Editing an antibody against a DUF4440 domain-containing protein

The surface this antibody covers on its target, a DUF4440 domain-containing protein from Polynucleobacter, is assembled from helices, strands and loops. It mixes charged and polar side chains with tyrosines and exposed backbone. A structure prediction model supplies every structure and outcome described here, and none has been measured.

The target sequence is MAANQNDIEVEAELLERQSVQYIQEQNWDALEAMLDPACQFIAKSGSYDRTSAMKLMKEMNLGPVEFKDFKVTQAGDNLIVSFCIAAIEYRDGTQLSPQFSPRLSVWKTQNGQRKCIAYADLIAS

The starting heavy-chain and light-chain variable domains are VH: QVQLQQSGAELVRPGTSVKMSCKAAGYDFTNFRIGWIKQRPGHGLEWIGDIFPPMLRINYNEKFKVKATLTADTSSVTAYMQLSSLTSEDSAIYYCTRLRRRAAEYWGQGTLVTVSA VL: DIVMTQSPSSLAMSVGQKVTLSCKSSQSLFSIFDEIDRLAWYQQKPGQSPKMLVYFADDRDSGVPDRFIGSGSGTDFTLTISSVQAEDLADYFCQQSDDIPLTFGAGTKLELK

Predicted complex (target, then binder):
């Protein structure tokens, strides 16, 4: 009935890995379907709604990604997911060096499916 | 010095295919997207799509998604565009470009394609 | 798709005159990601490939003469040629680099009297 801690950690990891895989595959319809229409993203550069976040992701040349340190809590129907990600990104003759940096995301349940409602990119300066 | 050298003019018949090339020099081919742009007299400039060569990641203008196929070969430092099922509407000059944040910073000399019966 | 509207469609000028070309987009080109306006200007002389003059609305490309001045923000952009020279006979195109499909204006043809 209620998922145990291991089950929700496995689910959260699959959600985060799947979203990155959709970006890498340029499967934009599938990626957008994972995002709630009211989803907010925040990064050092500012906050984004779903539309502006999708535009940003469509421009990126995302290379290999590594994940670590998943921690998940469940608050009602929401998963609160923290993790670290290191991603290679190619931009204008530069390969951005990957360093692990923390992320926080929140996934609600809607009609039996998880939808991301918040995502924070917590790269320190 | 950045250079984009395109293949020569093509005279082809309707219903056939043509494949053109864009050989790059003077920069790291694996760090920039190559874009393709169509120009017909009286119809302006149309972005066809672009490709990121090391991963072969492609964006197409939906208008050209069936018409054009973009490829790249990092070992020969060359991007390619194939146009299929040619009609008179495909007669144009086709440019390859090296993009900087989706602006066409460097342009090849163009490949003229003429489709005639 | 973002529609780019250029005006005038053509213009005849004498050497030394100031020219202002207009480009308007159907939606804001300001990217909060970069905090820049994603607008470029190109010059195409007869029989030649286009050449980038300005990117990010107001950044002149390397080697472009100082007389070419990009300005504007949001949806309204201009390219000013402060003192037109004989070699400036060309078509001028604006292009938004904000969203796919990337789109160009129809161009402004500059003719010299």
């Amino acid at each position: 009935m209620a998922a145990n801690q291991n089950d929700i950690e496995v689910e959260a990891e699959l959600l985060e890995r799947q979203s990155v895989q959709y970006i890498q595959e340029q499967n934009w319809d599938a990626l957008e379907a994972m995002l709630d229409p009211a989803c907010q993203f925040i990064a050092k550069s500012g906050s984004y709604d779903r539309t502006s976040a999708m535009k940003l992701m469509k421009e990126m040349n995302l290379g290999p990604v590594e994940f670590k340190d998943f921690k998940v809590t469940q608050a009602g129907d929401n998963l609160i997911v923290s993790f670290c990600i290191a991603a290679i990104e190619y931009r204008d003759g530069t390969q951005l060096s990957p360093q692990f940096s923390p992320r926080l995301s929140v996934w609600k349940t809607q009609n039996g499916q998880r939808k991301c409602i918040a995502y924070a990119d917590l790269i320190a300066s | 010095q950045v250079q984009l050298q395109q293949s020569g003019a093509e005279l082809v018949r309707p219903g056939t295919s043509v494949k053109m090339s864009c050989k790059a020099a003077g920069y790291d081919f694996t760090n920039f997207r190559i874009g393709w742009i169509k120009q017909r007299p009286g119809h302006g400039l149309e972005w066809i799509g672009d490709i990121f060569p090391p991963m072969l990641r492609i964006n197409y203008n939906e208008k050209f998604k069936v018409k054009a196929t973009l490829t790249a070969d990092t070992s020969s430092v060359t991007a390619y565009m194939q146009l299929s099922s040619l009609t008179s509407e495909d007669s144009a000059i086709y440019y390859c470009t090296r993009l900087r944040r989706r602006a066409a910073e460097y342009w090849g000399q163009g490949t003229l394609v003429t489709v005639s019966a | 798709d973002i529609v780019m509207t250029q005006s005038p469609s053509s213009l005849a000028m004498s050497v030394g005159q100031k020219v202002t070309l207009s480009c308007k987009s159907s939606q804001s080109l300001f990217s909060i990601f970069d905090e820049i306006d994603r607008l470029a200007w190109y010059q195409q002389k007869p029989g030649q490939s286009p050449k980038m003059l300005v990117y990010f609305a107001d950044d002149r490309d390397s080697g472009v003469p100082d007389r070419f001045i990009g300005s504007g923000s949001g949806t309204d952009f201009t390219l000013t040629i402060s003192s037109v020279q004989a070699e400036d006979l060309a078509d001028y195109f604006c292009q938004q680099s904000d969203d796919i499909p990337l789109t160009f204006g129809a161009g402004t043809k500059l003719e010299l009297k």

Residues are numbered sequentially along each chain, not by an antibody numbering scheme. At the outset, the heavy chain lies against target Gln24, Gln26, Lys58 to Gly63 and Tyr90 to Gly93, while the light chain meets target Tyr48, Lys55, Leu56, Glu59 and Arg91. Each design is compared with the parent sequence, the best found up to that point.

Design 1 changes heavy-chain Asn31 to Ile, Phe32 to Ile and Phe52 to Met, and is predicted to bind far less tightly than the parent sequence. In the parent, Asn31 and Phe32 of CDR-H1 engage the target's Asp92–Gly93 loop, while Phe52 of CDR-H2 rests against target Asn61 and Tyr90. The variant has no reliable modelled position on the target, and the damage cannot be assigned to any one edit.

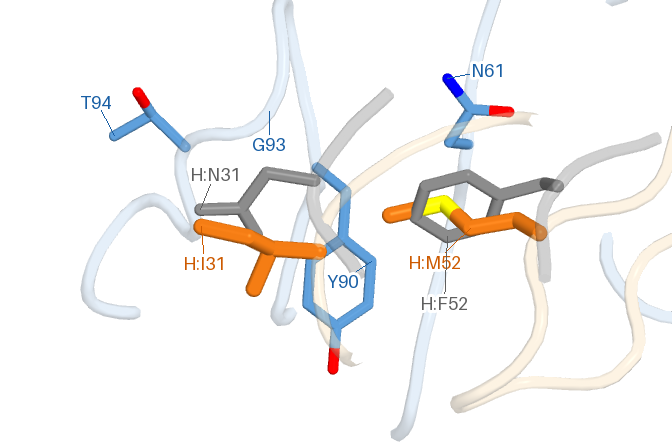
Heavy-chain Asn31 to Ile and Phe52 to Met, with old side chains gray, new ones orange, and target Asn61, Tyr90, Gly93 and Thr94 blue. In every panel, a dashed line is a polar contact in that particular model; the discussion ignores those that don't recur across predictions.

In design 2, the predicted effect of heavy-chain Ile58 to Leu, heavy-chain Arg101 to Lys and light-chain Phe33 to Asp is neutral. Leu58 keeps a hydrogen bond to target Gln26 through its backbone, and Lys101 of CDR-H3 keeps arginine's charge and its contacts with target Asp92. Asp33 of CDR-L1 still touches target Leu56 but no longer Arg91. The parent is retained.

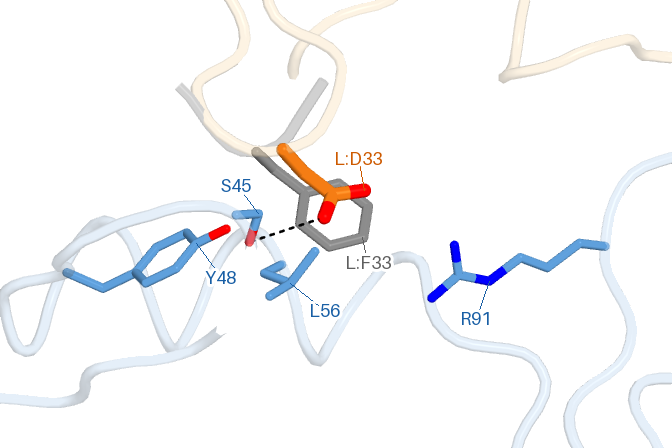
Light-chain Phe33 to Asp, with target Ser45, Tyr48, Leu56 and Arg91.

Carrying heavy-chain Phe52 to Ile, design 3 forms a complex predicted to be far less stable than the parent's. No dependable placement emerges. Isoleucine is hydrophobic too, so the surface formed by target Asn61 and Tyr90 probably needs the size or flat shape of the phenylalanine ring. This edit alone could account for design 1.

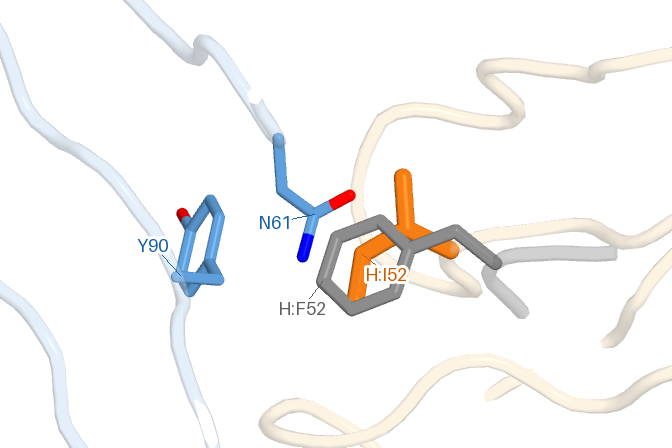
Heavy-chain Phe52 to Ile, with target Asn61 and Tyr90.

Design 4, with heavy-chain Phe32 to Gly and Arg57 to Tyr, is expected to bind far more weakly than the parent. Glycine removes the ring that covers target Asp92 and Gly93. Tyrosine replaces a CDR-H2 arginine that hydrogen-bonds to the backbone of target Gln24 and Leu62. Either loss could explain why the model cannot settle on a complex.

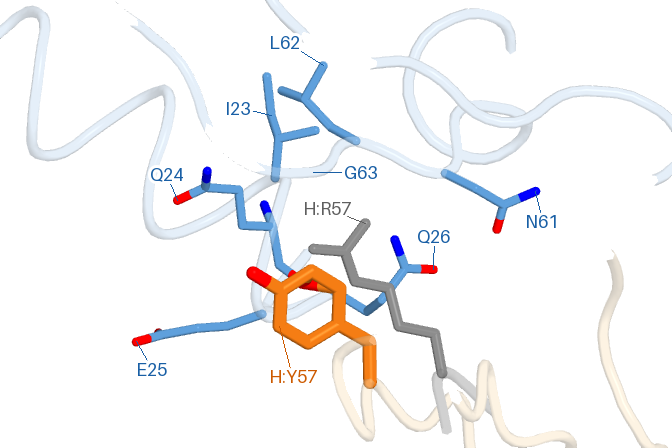
Heavy-chain Arg57 to Tyr, with target Ile23 to Gln26 and Asn61 to Gly63.

The computed effect of heavy-chain Asn31 to Val and Arg102 to Ile, in design 5, is strongly detrimental. Asn31 hydrogen-bonds to the backbone of target Gly93, and Arg102 of CDR-H3 does so to that of target Lys58 while lying against Glu59. Neither replacement side chain can donate a hydrogen bond, and the antibody's placement becomes uncertain.

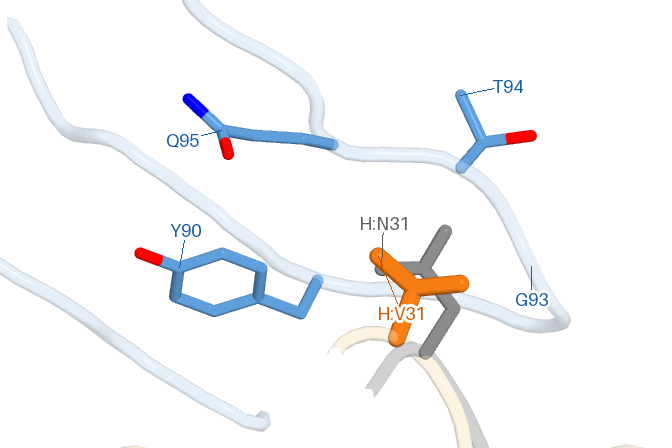
Heavy-chain Asn31 to Val, with target Tyr90, Gly93, Thr94 and Gln95.

With heavy-chain Pro54 to Lys, the complex of design 6 appears more stable in the model than the parent's. This CDR-H2 proline has no consistent contact, whereas lysine lies against target Tyr90, and neighboring heavy-chain Met55 now reaches target Leu62. Lysine's long hydrocarbon stem suits an aromatic surface, and removing proline may also let the loop adjust. This design becomes the parent sequence.

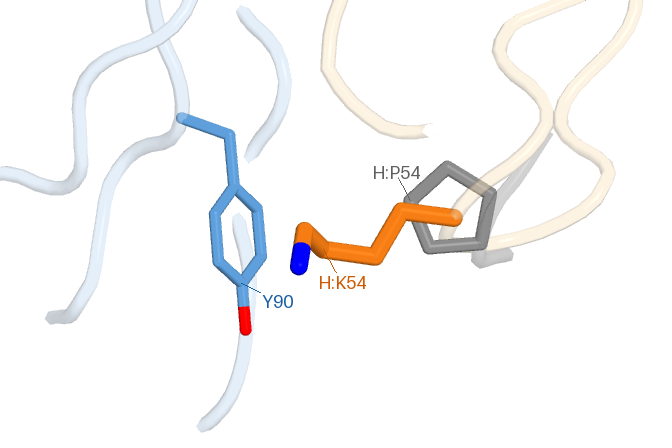
Heavy-chain Pro54 to Lys, with target Tyr90.

Design 7 changes heavy-chain Arg57 to Lys and Arg100 to Pro, and is predicted to bind less tightly than the new parent. There, Arg57 hydrogen-bonds to the backbone of target Ile23 and Met60, but lysine only grazes target Gln24 and Gln26. Position 100 is marginal to the interface either way, although proline may reshape CDR-H3, since heavy-chain Arg101 loses the salt bridge to target Glu59 that it makes in this parent.

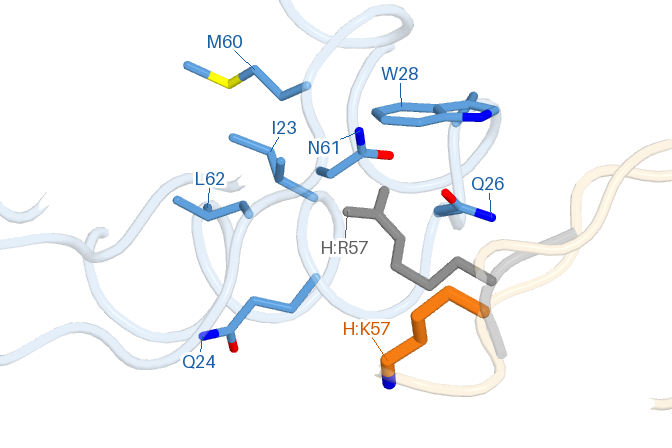
Heavy-chain Arg57 to Lys, with target Ile23, Gln24, Gln26, Met60 and Asn61.

In design 8, heavy-chain Arg102 to Phe has a strongly detrimental effect on predicted binding. No convincing complex is found. Phenylalanine can neither hydrogen-bond to the backbone of target Lys58 nor complement the charge of Glu59, which suggests that bulk is no substitute for arginine's polar tip.

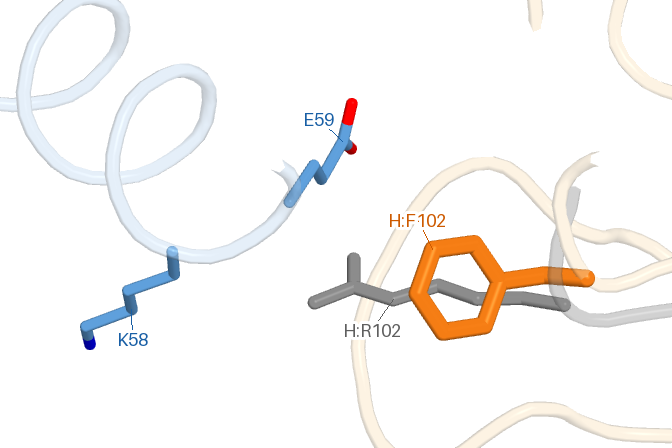
Heavy-chain Arg102 to Phe, with target Lys58 and Glu59.

Carrying heavy-chain Phe52 to Tyr and Arg101 to Leu, design 9 is modelled as a far less stable complex than the parent. Again its position is unresolved. Tyrosine adds a hydroxyl to the ring beside target Asn61 and Tyr90, while leucine gives up the salt bridge to target Glu59 and puts a nonpolar group by Asp92. The two effects cannot be separated.

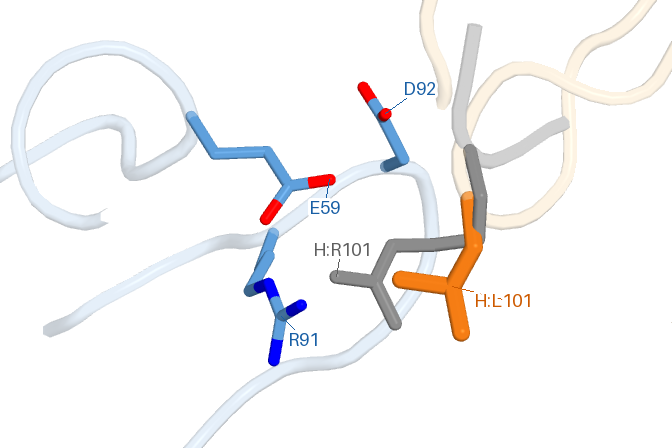
Heavy-chain Arg101 to Leu, with target Glu59, Arg91 and Asp92.

Design 10, with heavy-chain Arg57 to Asn and Ile58 to Lys, is predicted to bind more tightly than the parent. Asn57 trades arginine's hydrogen bonds for one to the backbone of target Gln24, while Lys58 loses the backbone bond to target Gln26 and only brushes the surface. Nearby, heavy-chain Arg33 gains a hydrogen bond to target Gln26, and heavy-chain Asn59 one to target Trp28. The benefit may come from this rearranged polar network. Both edits are carried forward.

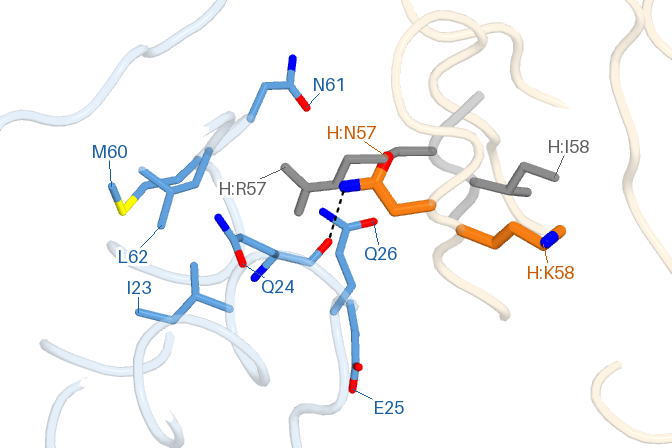
Heavy-chain Arg57 to Asn and Ile58 to Lys, with target Ile23 to Gln26 and Met60 to Leu62.

The computed effect of heavy-chain Phe32 to Trp, Arg100 to Lys and Arg101 to Ser, in design 11, is favorable. Trp32 covers target Asp92 and Gly93 with a larger ring, and Lys100 remains peripheral. Ser101 gives up the salt bridge to target Glu59 but hydrogen-bonds to Asp92 through both backbone and hydroxyl. Heavy-chain Asn31 and Asn57 gain hydrogen bonds to target Gly93 and Asn61, respectively. A closer fit to the target loop plausibly outweighs the lost charge pair, and all three edits enter the parent sequence.

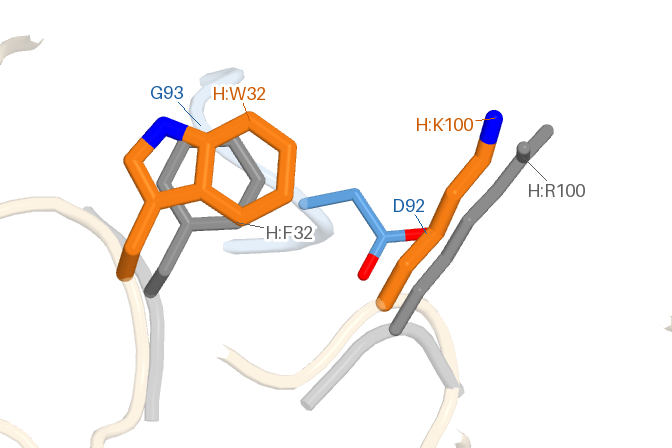
Heavy-chain Phe32 to Trp and Arg100 to Lys, with target Asp92 and Gly93.

With heavy-chain Asn31 to Leu, Ser101 to Arg and Arg102 to Ser, the predicted complex of design 12 is far less stable than the parent's. Leu31 keeps the backbone bond to target Gly93 and also touches Tyr90. Arg101, however, lacks serine's hydrogen bonds to target Asp92, and Ser102 makes no consistent contact. The CDR-H3 losses are the likelier cause, and an arginine one position earlier does not appear to stand in for Arg102.

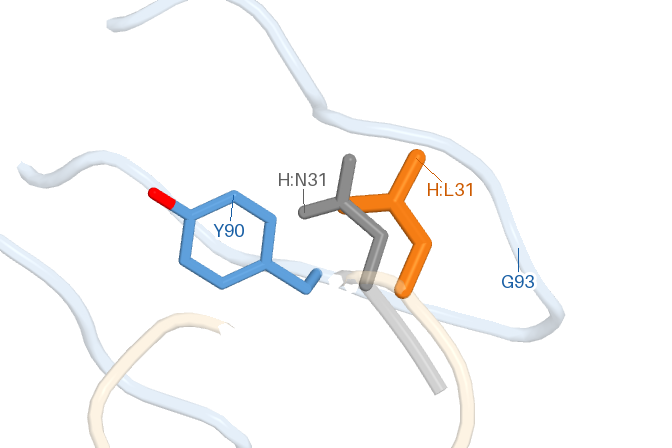
Heavy-chain Asn31 to Leu, with target Tyr90 and Gly93.

Design 13 changes heavy-chain Met55 to Gln and Asn57 to Leu, and is expected to bind less tightly than the parent. Gln55 stays against target Gly63 and Tyr90 but loses Leu62. Leu57 resembles asparagine in size and touches target Gln24, Gln26 and Asn61, yet forms none of its hydrogen bonds. Polar and nonpolar character have changed places, and either mismatch may contribute.

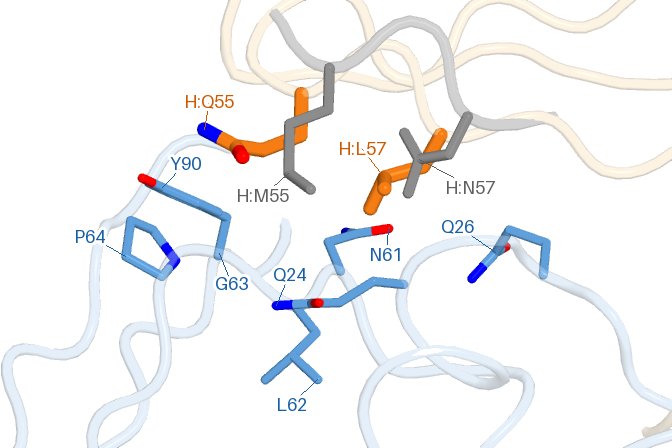
Heavy-chain Met55 to Gln and Asn57 to Leu, with target Gln24, Gln26, Asn61, Leu62, Gly63 and Tyr90.

In design 14, the predicted effect of light-chain Ser31 to His is detrimental. This CDR-L1 serine has no regular partner, whereas histidine touches and hydrogen-bonds to target Glu59. A close approach between that glutamate and the like-charged light-chain Asp98 also disappears. Both changes look helpful, so the contacts do not explain the result.

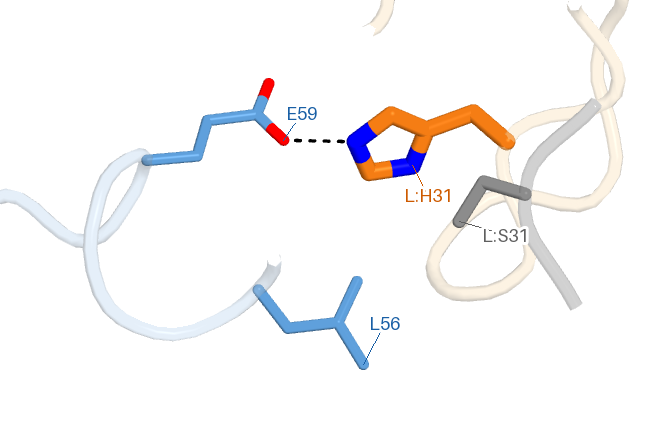
Light-chain Ser31 to His, with target Leu56 and Glu59.

Carrying heavy-chain Arg102 to Phe, this time on the current parent, design 15 gives a computed complex that is far less stable. The ring makes only glancing contact with target Lys58 and Glu59, and the hydrogen bond to the target backbone is gone. The gains made elsewhere since design 8 do not appear to relieve the need for arginine.

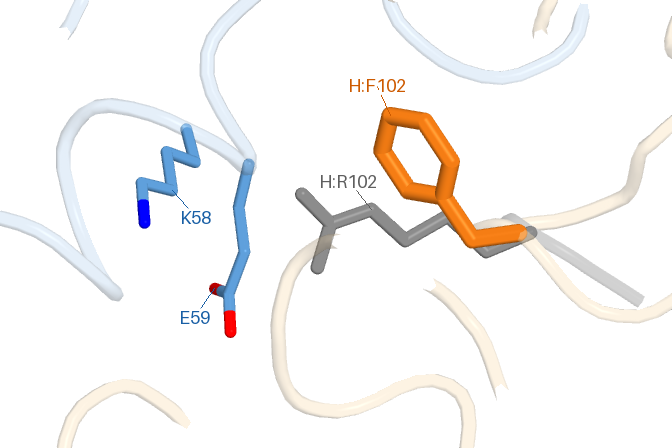
Heavy-chain Arg102 to Phe, with target Lys58 and Glu59.

Design 16, with heavy-chain Met55 to Leu and light-chain Phe33 to Arg, is predicted to bind about as tightly as the parent. Leu55 keeps target Gly63 and Tyr90 and exchanges Leu62 for Asn61. Arg33 gains a salt bridge to target Glu59 but approaches the like-charged Arg91, and heavy-chain Asn57 loses its hydrogen bonds. Gains and losses may cancel, and the parent is retained.

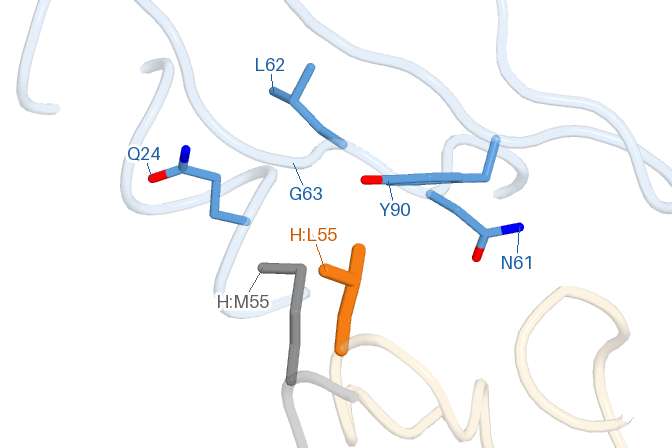
Heavy-chain Met55 to Leu, with target Gln24, Asn61, Leu62, Gly63 and Tyr90.

The best design overall is design 11, which has a confidently modelled interface and is predicted to bind far better than the starting antibody. Its edits, all in the heavy chain, are Phe32 to Trp, Pro54 to Lys, Arg57 to Asn, Ile58 to Lys, Arg100 to Lys and Arg101 to Ser.

Its sequence is VH: QVQLQQSGAELVRPGTSVKMSCKAAGYDFTNWRIGWIKQRPGHGLEWIGDIFPKMLNKNYNEKFKVKATLTADTSSVTAYMQLSSLTSEDSAIYYCTRLKSRAAEYWGQGTLVTVSA VL: DIVMTQSPSSLAMSVGQKVTLSCKSSQSLFSIFDEIDRLAWYQQKPGQSPKMLVYFADDRDSGVPDRFIGSGSGTDFTLTISSVQAEDLADYFCQQSDDIPLTFGAGTKLELK

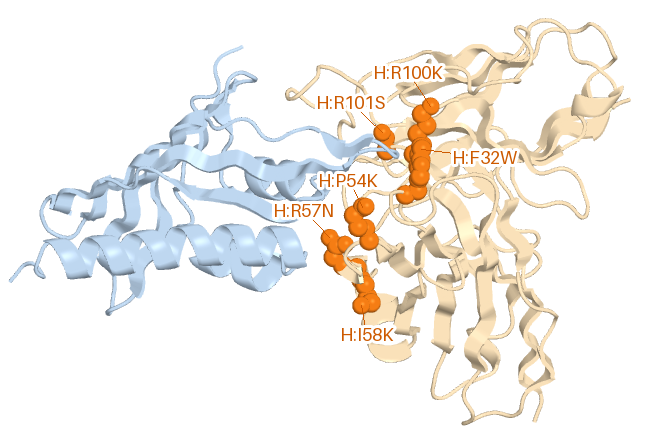
The whole final complex, with the target pale blue, the antibody pale orange, and side chains that differ from the start as orange spheres.

Against this target, the predictions most clearly favor keeping heavy-chain Phe52 against target Asn61 and Tyr90, and heavy-chain Arg102 at target Lys58 and Glu59. Heavy-chain Lys54 and a nonpolar residue at 55 extend the cover over Tyr90. On the evidence of combined edits, the target's Asp92–Gly93 loop suits an aromatic ring at heavy-chain 32 and a small hydrogen-bonding residue at 101, while the patch of target Gln24, Gln26, Trp28 and Asn61 suits heavy-chain Asn57, supported by Arg33 and Asn59. Light-chain Arg38 and Asp98, never edited, supply opposite charges to target Glu59 and Lys55, and light-chain position 33 appears tolerant of either charge.

The predictions disfavor isoleucine at heavy-chain 52, any tested replacement of heavy-chain Arg102, and histidine at light-chain 31. Designs with aliphatic residues at heavy-chain 31, or without a ring at 32, also fare poorly, although other edits always accompany those changes.